Target: heme-degrading monooxygenase HmoA from Actinomycetes.

Target sequence: MIVTVFRQRTRDGVEEEYRDIGAGVIAAAQSVPGLISFKRFRADDGENCTIVEFEDEASHNRWLAHPVHRDAMRRGRHDYFVDYTITVCQALRVLRQAPQQHVELLDD

Starting nanobody (VHH), numbered sequentially along the chain: QLQLVESGGGLVQAGGSLRLSCTASGSFYSAGWFRQGPGKEREFVAYISKKGNIIYYADSVKGRFTISRDNAKNTLYLQMNSLKSEDTAVYYCAALRSPDSTDLVWGKGTRVTVSS

Structure prediction before any mutation:
């Protein structure tokens, strides 16, 4: 599993435009084979973080080559980002916890 | 609650043109067209932002297809010119209720068949 961590800060006054770019990226990503998840986060200080998970390097490369992704990154570098960092990771371990049912909520 | 209904599909000869419409039950944010060919996965075709100032196309359709929208009519369009047999597919419109959402609302699809 390949995980990308994309951190960036957006210039003041362009948040609506950047949100519209991001909506297009999300729509295009849903048709990419091997893309597992695409989720956006915002830190309390306003920094944005996007985490994308891929089954393997081939699916990551399909996303890198996707014209919507390429154009969005080009626009971001020129018009929207103050700065950014992209970290490409290989997952060493994945630990998941299923939701647990609390027994006391079921006892009457 | 947002509902999307596609229309304008049909049979057309190679080199011909079709215009697809997608009518929404209310206002929508950014929207696009997708297609699924026989035995293939659904693929991205075109995207347009709410304001219409940001437009993306798949490389396979660039220069032949034009996406547009009429926000007063809650309608999305896809003008398809110079159609090829490879364009044969069920075409779907999809729209976001919010630009922060990952939940697309999908139409039922309209079939386009390009004969040689």
């Amino acid at each position: 599993m390949i995980v990308t961590v994309f951190r960036q800060r957006t210039r003041d006054g362009v948040e609506e435009e950047y949100r519209d770019i991001g909506a297009g990226v999300i729509a295009a990503a849903q048709s990419v084979p091997g893309l597992i998840s695409f989720k956006r986060f915002r830190a309390d200080d306003g920094e944005n973080c996007t985490i994308v998970e891929f089954e393997d390097e081939a699916s990551h490369n399909r996303w890198l080559a996707h014209p919507v992704h390429r154009d969005a990154m080009r626009r971001g570098r020129h018009d929207y980002f103050v700065d950014y960092t992209i970290t490409v990771c290989q997952a060493l371990r994945v630990l998941r916890q299923a939701p647990q049912q609390h027994v006391e909520l079921l006892d009457d | 609650q947002l509902q999307l209904v596609e229309s304008g599909g049909g049979l057309v000869q190679a080199g011909g043109s079709l215009r697809l419409s997608c009518t929404a039950s209310g206002s929508f944010y950014s929207a696009g067209w997708f297609r699924q060919g026989p035995g293939k996965e659904r693929e991205f075709v075109a995207y347009i932002s709410k304001k219409g100032n940001i437009i993306y196309y798949a490389d396979s359709v660039k220069g032949r297809f034009t996406i547009s929208r009429d926000n007063a009519k809650n309608t999305l369009y896809l003008q398809m010119n110079s159609l090829k047999s490879e364009d044969t597919a069920v075409y779907y419109c999809a729209a976001l209720r919010s630009p922060d959402s990952t939940d697309l609302v999908w139409g039922k699809g309209t079939r386009v068949t390009v004969s040689s």

All structures and binding effects described here came from computation rather than experiment.

## Mutant 1: p.Tyr56Trp

The binder substitution p.Tyr56Trp made the modelled interaction stronger, and this mutant became the running best. The starting design could not be placed reliably on the target. The new tryptophan, at the end of CDR2, lay across two target helices, against Ile21, Gly24 and Val25 on one and Val68, Asp71 and Ala72 on the other, and hydrogen-bonded to Asp71. Its indole probably suited this largely nonpolar patch better than a hydroxyl-tipped ring.

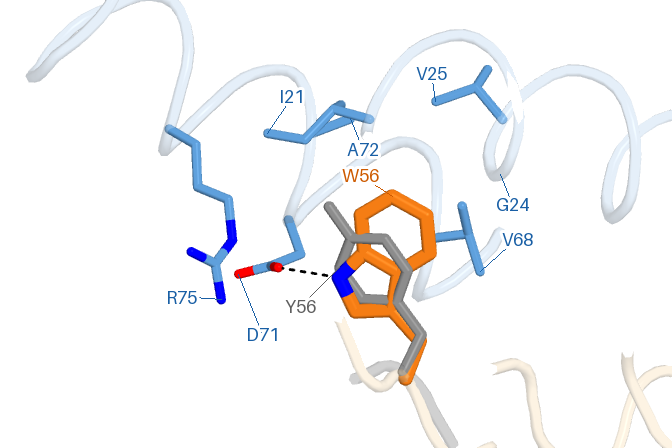
The p.Tyr56Trp site, with the old side chain in gray, the new one in orange and target residues, including Ile21, Val68 and Asp71, in blue. Each close-up shows one of several predicted models, with close polar atoms joined by dashes; the discussion ignores those that don't recur across predictions.

## Mutant 2: p.Leu104Phe

With p.Leu104Phe in CDR3, the modelled interaction stayed about as strong, so the leucine was kept. Both side chains rested against target Ala27 and Gln30, the ring reaching no new partner. Elsewhere, binder Phe34, Tyr47 and Ser49 gained contacts, while binder Asp59 lost its salt bridge to target Arg70.

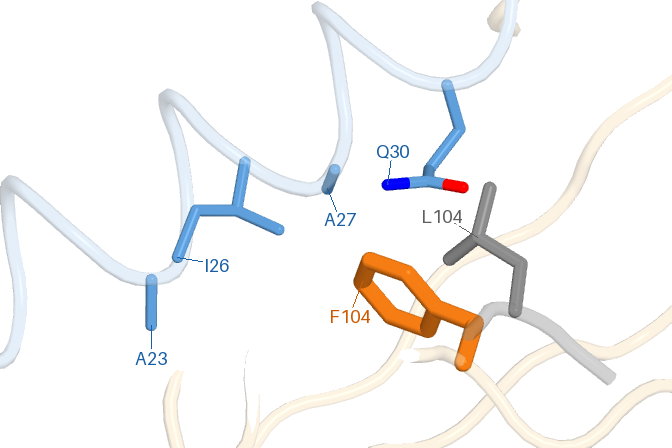
The p.Leu104Phe site beside target Ala27 and Gln30.

## Mutant 3: p.Pro99Asp

Another CDR3 substitution, p.Pro99Asp, left the modelled interaction essentially unchanged and was not retained. The proline had leaned against target Arg19, whereas the aspartate formed a salt bridge with it. The cost of stripping water from both charges may have cancelled their attraction.

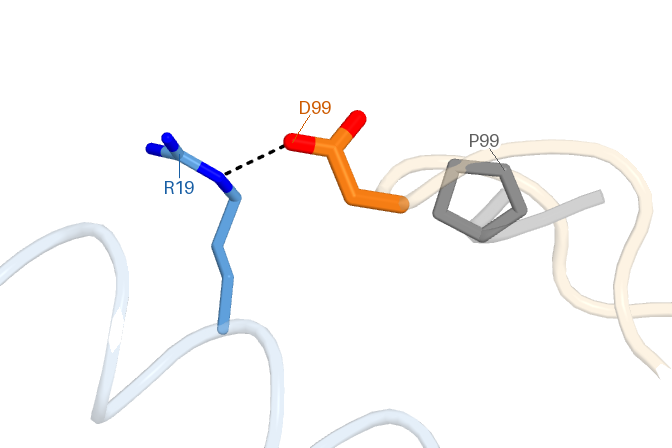
The p.Pro99Asp site with target Arg19.

## Mutant 4: p.Trp56Tyr and p.Pro99Lys

Combining p.Trp56Tyr with p.Pro99Lys weakened the modelled interaction, and the running best stood. The restored tyrosine still met target Val68 and hydrogen-bonded to Asp71, but no longer covered Ile21, Gly24, Val25 or Ala72. The lysine only grazed target Arg19. Given the first mutant, the reversion was the likelier cause, although the lysine could have contributed.

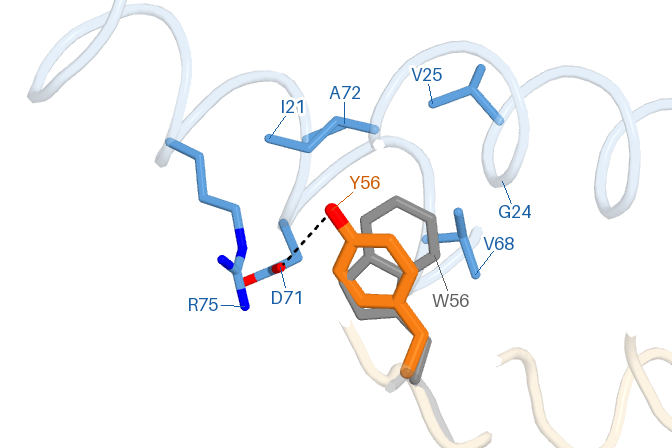
The p.Trp56Tyr site among target Ile21, Val25, Val68 and Asp71.

## Mutant 5: p.Lys50Arg and p.Pro99Lys

The pair p.Lys50Arg and p.Pro99Lys made no appreciable difference to the modelled interaction, and neither was kept. In CDR2, Lys50 had lacked a consistent partner, and its replacement merely brushed target Glu16 and Asp20. Binder Lys99 again made only marginal contact with target Arg19. Its tolerance here further implicated the tyrosine in the previous mutant.

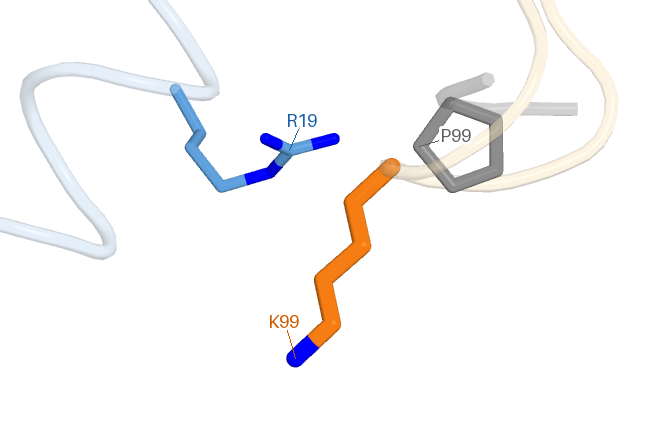
The p.Pro99Lys site next to target Arg19.

## Mutant 6: p.Trp56Val and p.Thr102Met

After p.Trp56Val and p.Thr102Met, the modelled interaction was level with that of the running best, which stayed in place. The valine touched target Pro67, Val68 and Asp71, without the tryptophan's hydrogen bond or its reach to the other helix. In CDR3, the methionine preserved contact with target Ile26 but lost a backbone hydrogen bond to Gln30. New hydrogen bonds between binder Ser30 and target Asp20 may have offset these losses.

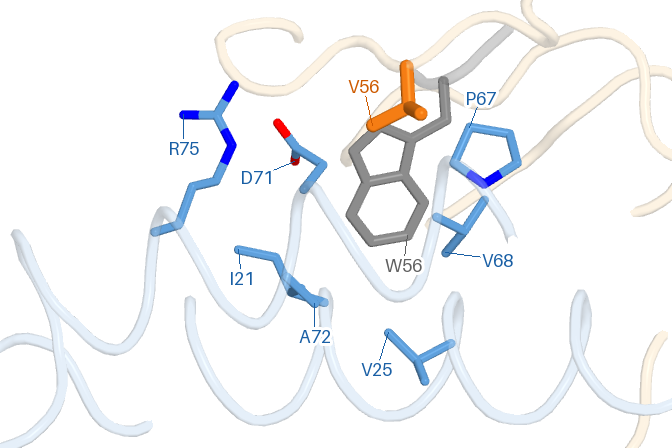
The p.Trp56Val site with target Pro67, Val68 and Asp71.

## Mutant 7: p.Pro99Glu

Introducing p.Pro99Glu neither strengthened nor weakened the modelled interaction noticeably, so the proline remained. The glutamate both lay against target Arg19 and formed a salt bridge with it. Meanwhile, binder Trp56 lost contact with target Val25, and binder Asp59 with target Arg70. As with aspartate, pairing a charge here brought no net benefit.

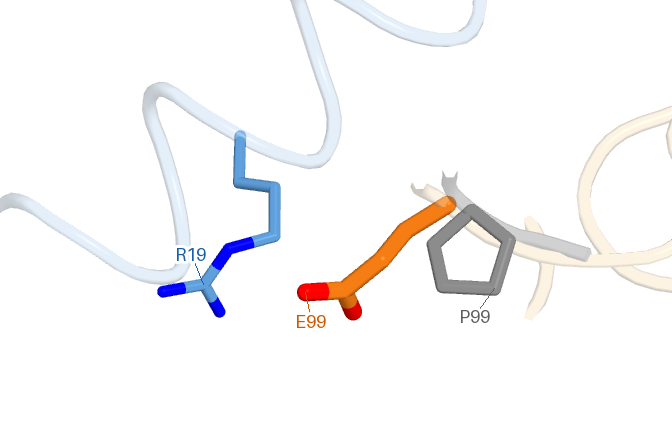
The p.Pro99Glu site alongside target Arg19.

## Mutant 8: p.Tyr47Arg

With p.Tyr47Arg, the modelled interaction became far weaker, and the mutant was dropped. The tyrosine, on the strand leading into CDR2, had covered target Gly24 and Ala27 and hydrogen-bonded to the Gly24 backbone. The mutant had no dependable bound position. Such small residues leave a shallow helix face, which plausibly accommodated a ring better than a flexible, charged chain.

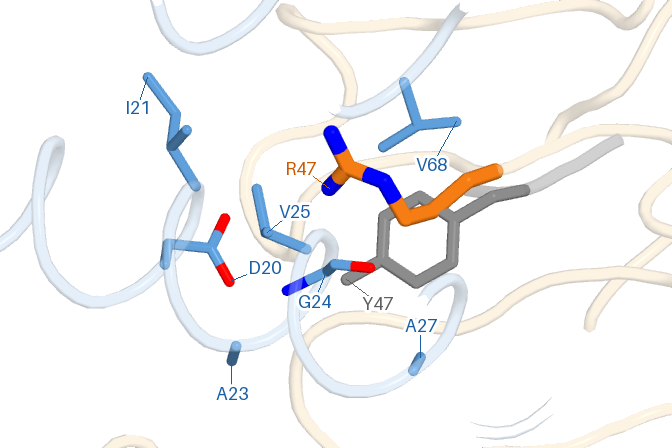
The p.Tyr47Arg site with target Ala23, Gly24 and Ala27.

## Mutant 9: p.Tyr29Val

In CDR1, p.Tyr29Val left the modelled interaction much as it was and was not carried forward. The tyrosine had only skimmed target Asp20 and Ala23, and the valine skimmed Asp20 alone. There was apparently little to lose here in this pose.

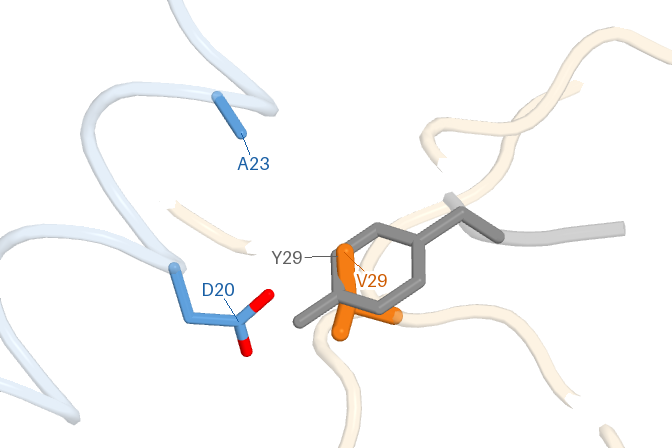
The p.Tyr29Val site near target Asp20 and Ala23.

## Mutant 10: p.Tyr47Lys and p.Asp103Asn

Together, p.Tyr47Lys and p.Asp103Asn greatly weakened the modelled interaction, and both were discarded. No reliable complex emerged. Binder Asp103 in CDR3 had scarcely reached target Gln30, whereas binder Tyr47 had sat directly on target Gly24 and Ala27. The resemblance to the arginine mutant suggested that exchanging this ring for a positive charge was the main problem, though the lysine was not tested alone.

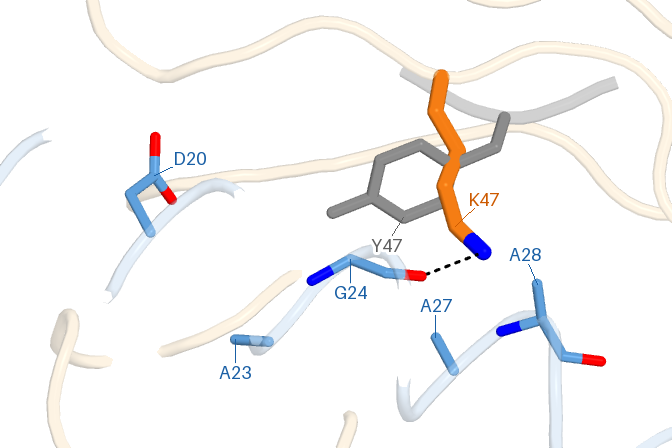
The p.Tyr47Lys site beside target Gly24, Ala27 and Ala28.

## Mutant 11: p.Trp56Met

The p.Trp56Met mutant roughly matched the running best in modelled interaction strength and did not replace it. Of the tryptophan's target partners, the methionine retained only Ile21, while binder Tyr47 and Ser49 picked up target Ala23 and Asp20, respectively. Taken with the valine mutant, this suggested that nonpolar character mattered more at position 56 than size or the hydrogen bond.

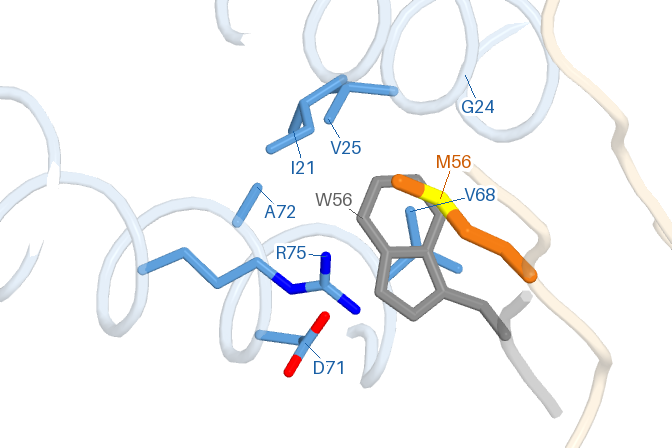
The p.Trp56Met site among target Ile21, Val25 and Val68.

## Mutant 12: p.Arg97Lys and p.Pro99Lys

When p.Arg97Lys accompanied p.Pro99Lys, the modelled interaction held about steady, and the running best was unchanged. Neither side chain at CDR3 position 97 engaged the target consistently, and binder Lys99 again had only a glancing contact with target Arg19. Binder Ile54 gained contact with target Glu17, while binder Asp59 lost its salt bridge to target Arg70.

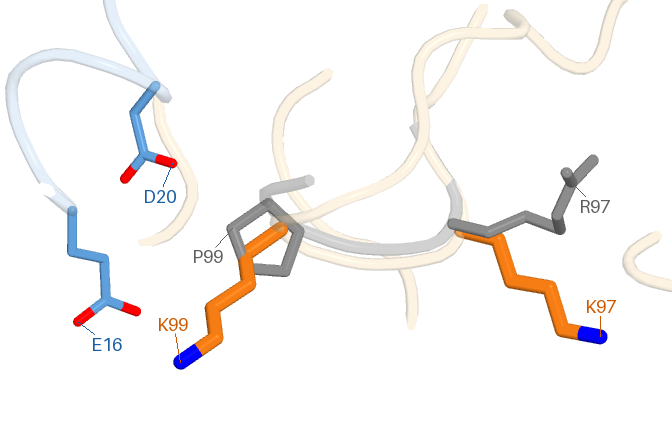
The p.Pro99Lys and p.Arg97Lys sites with target Glu16 and Asp20, the old binder superimposed on the new pose.

## Mutant 13: p.Tyr29Phe

Removing a hydroxyl through p.Tyr29Phe had no evident effect on the modelled interaction, and the tyrosine stayed. Faint contact with target Asp20 persisted, and that with Ala23 disappeared. Like the valine result, this fitted a position then at the fringe of the interface.

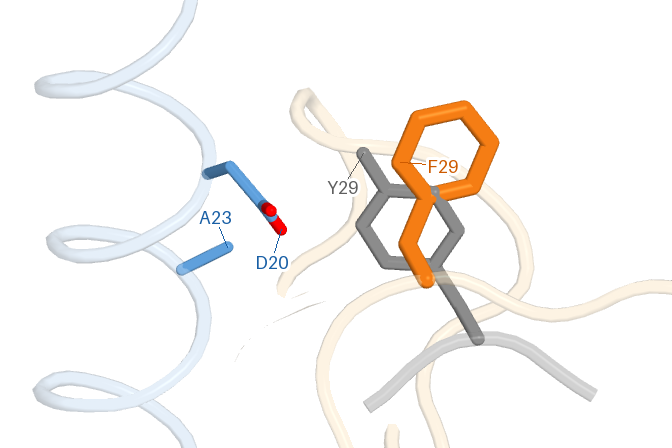
The p.Tyr29Phe site with target Asp20 and Ala23.

## Mutant 14: p.Trp56Gln and p.Asp103Thr

Pairing p.Trp56Gln with p.Asp103Thr gave a weaker modelled interaction, so neither was retained. The binder could no longer be positioned with confidence. Glutamine is close to the tolerated methionine in size, but its polar amide probably suited target Ile21, Val25 and Val68 poorly. A contribution from binder position 103, previously in light contact with target Gln30, could not be excluded.

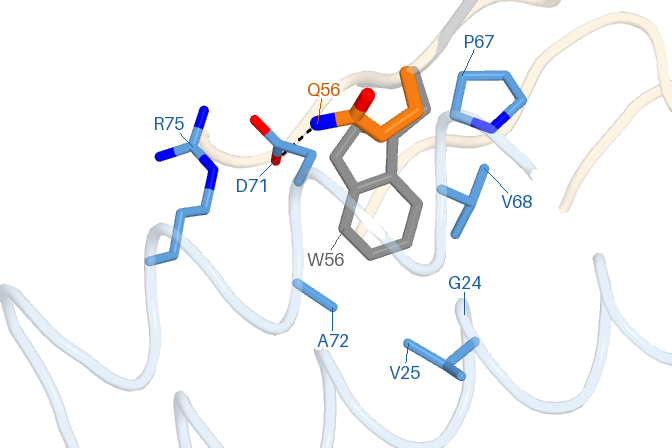
The p.Trp56Gln site near target Val25, Val68 and Asp71.

## Mutant 15: p.Ile54Trp

The CDR2 substitution p.Ile54Trp strengthened the modelled interaction and joined Trp56 in the running best. The isoleucine had touched target Asp20 and Ile21 on a single helix, while the tryptophan stretched from Ile21 to Ala72 and Arg75 on the other. Spanning both helices with a broad ring probably helped.

Contacts also shifted elsewhere. Binder Tyr29 gained packing and a hydrogen bond with target Glu16, and the backbone of binder Ser30 bonded to target Asp20. In the framework, Phe34 lost target Ser31, and Phe44 lost target His66 and Val68.

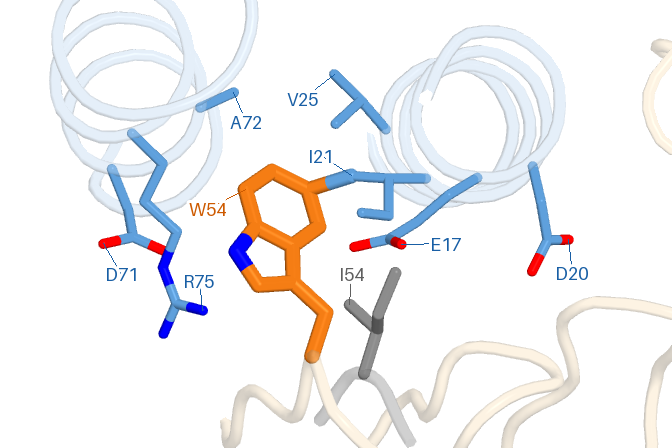
The p.Ile54Trp site with target Asp20, Ile21, Ala72 and Arg75.

## Mutant 16: p.Asn53Asp and p.Asp100Tyr

With p.Asn53Asp and p.Asp100Tyr, the modelled interaction became far stronger, and both entered the running best. In CDR3, Asp100 had formed a salt bridge with target Arg19. The tyrosine instead nestled against target Glu15, Glu16, Arg19 and Arg42, whose long side chains offer a ring considerable surface despite their charged tips.

In CDR2, Asn53 had hydrogen-bonded to target Glu17, whereas the aspartate put a negative charge near that acid, which did not explain a gain. The contacts made the tyrosine the more plausible contributor, but neither substitution was tested alone.

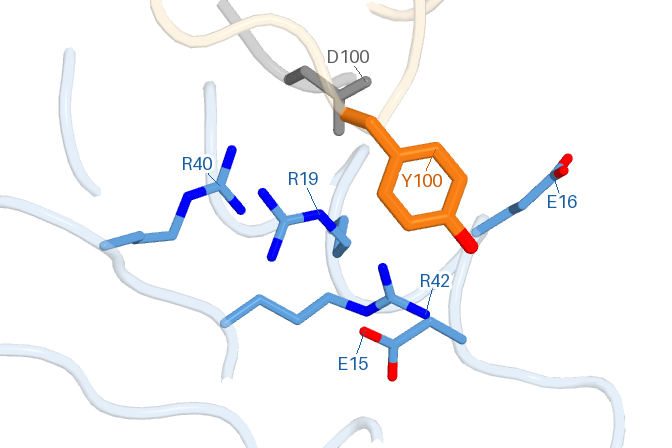
The p.Asp100Tyr site among target Glu15, Glu16, Arg19, Arg40 and Arg42.

## Mutant 17: p.Trp54Ser

Following p.Trp54Ser, the modelled interaction got weaker, so the tryptophan was kept. In the running best it now lay against target Ile21, Gly24, Val25, Val68 and Arg75 and hydrogen-bonded to Asp71, occupying much of the patch first held by binder Trp56. The serine offered only a hydrogen bond to target Arg75. Binder Trp56 regained target Ile21 and Gly24, apparently too little to make up for the missing ring.

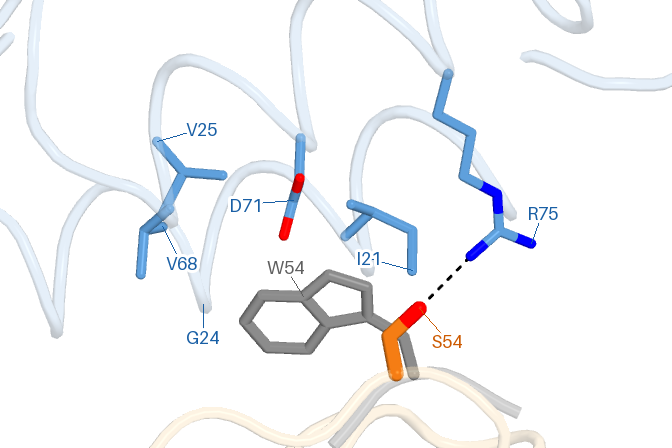
The p.Trp54Ser site with target Ile21, Val25, Val68, Asp71 and Arg75.

## The overall best and what the predictions favored

Mutant 16 was the overall best, carrying p.Asn53Asp, p.Ile54Trp, p.Tyr56Trp and p.Asp100Tyr. Its modelled interaction was far stronger than that of the starting nanobody, and its interface was predicted with confidence.

Final sequence: QLQLVESGGGLVQAGGSLRLSCTASGSFYSAGWFRQGPGKEREFVAYISKKGDWIWYADSVKGRFTISRDNAKNTLYLQMNSLKSEDTAVYYCAALRSPYSTDLVWGKGTRVTVSS

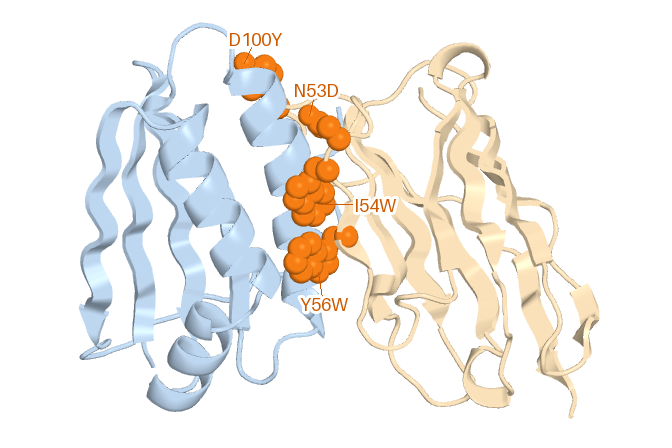
The whole final complex, with the target in pale blue, the binder in pale orange and side chains that differ from the start as orange spheres.

The predictions favored aromatic and nonpolar side chains over two neighbouring target helices. Binder Trp54 spanned them from Ile21 and Val25 to Val68 and Arg75, with binder Trp56 alongside on target Pro67, Val68 and Asp71. Position 54 did best with a large ring. Position 56, varied before Trp54 arrived, also tolerated methionine and, in a double mutant, valine. Binder Tyr47 covered the shallow face formed by target Ala23, Gly24 and Ala27.

On the charged side of the site, the favored design laid Tyr100 against target Glu15, Glu16, Arg19 and Arg42, though its benefit was never separated from that of binder Asp53. Polar contacts completed the interface, with binder Tyr29 and Ser30 hydrogen-bonding to target Glu16 and Asp20, and binder Lys51 pairing with target Glu17.

The predictions argued against a positive charge at binder position 47, a small polar residue at 54, and tyrosine or probably glutamine at 56. Adding a salt bridge from position 99 to target Arg19 brought no predicted gain, nor did the substitutions tried at binder positions 29, 50, 97 and 104.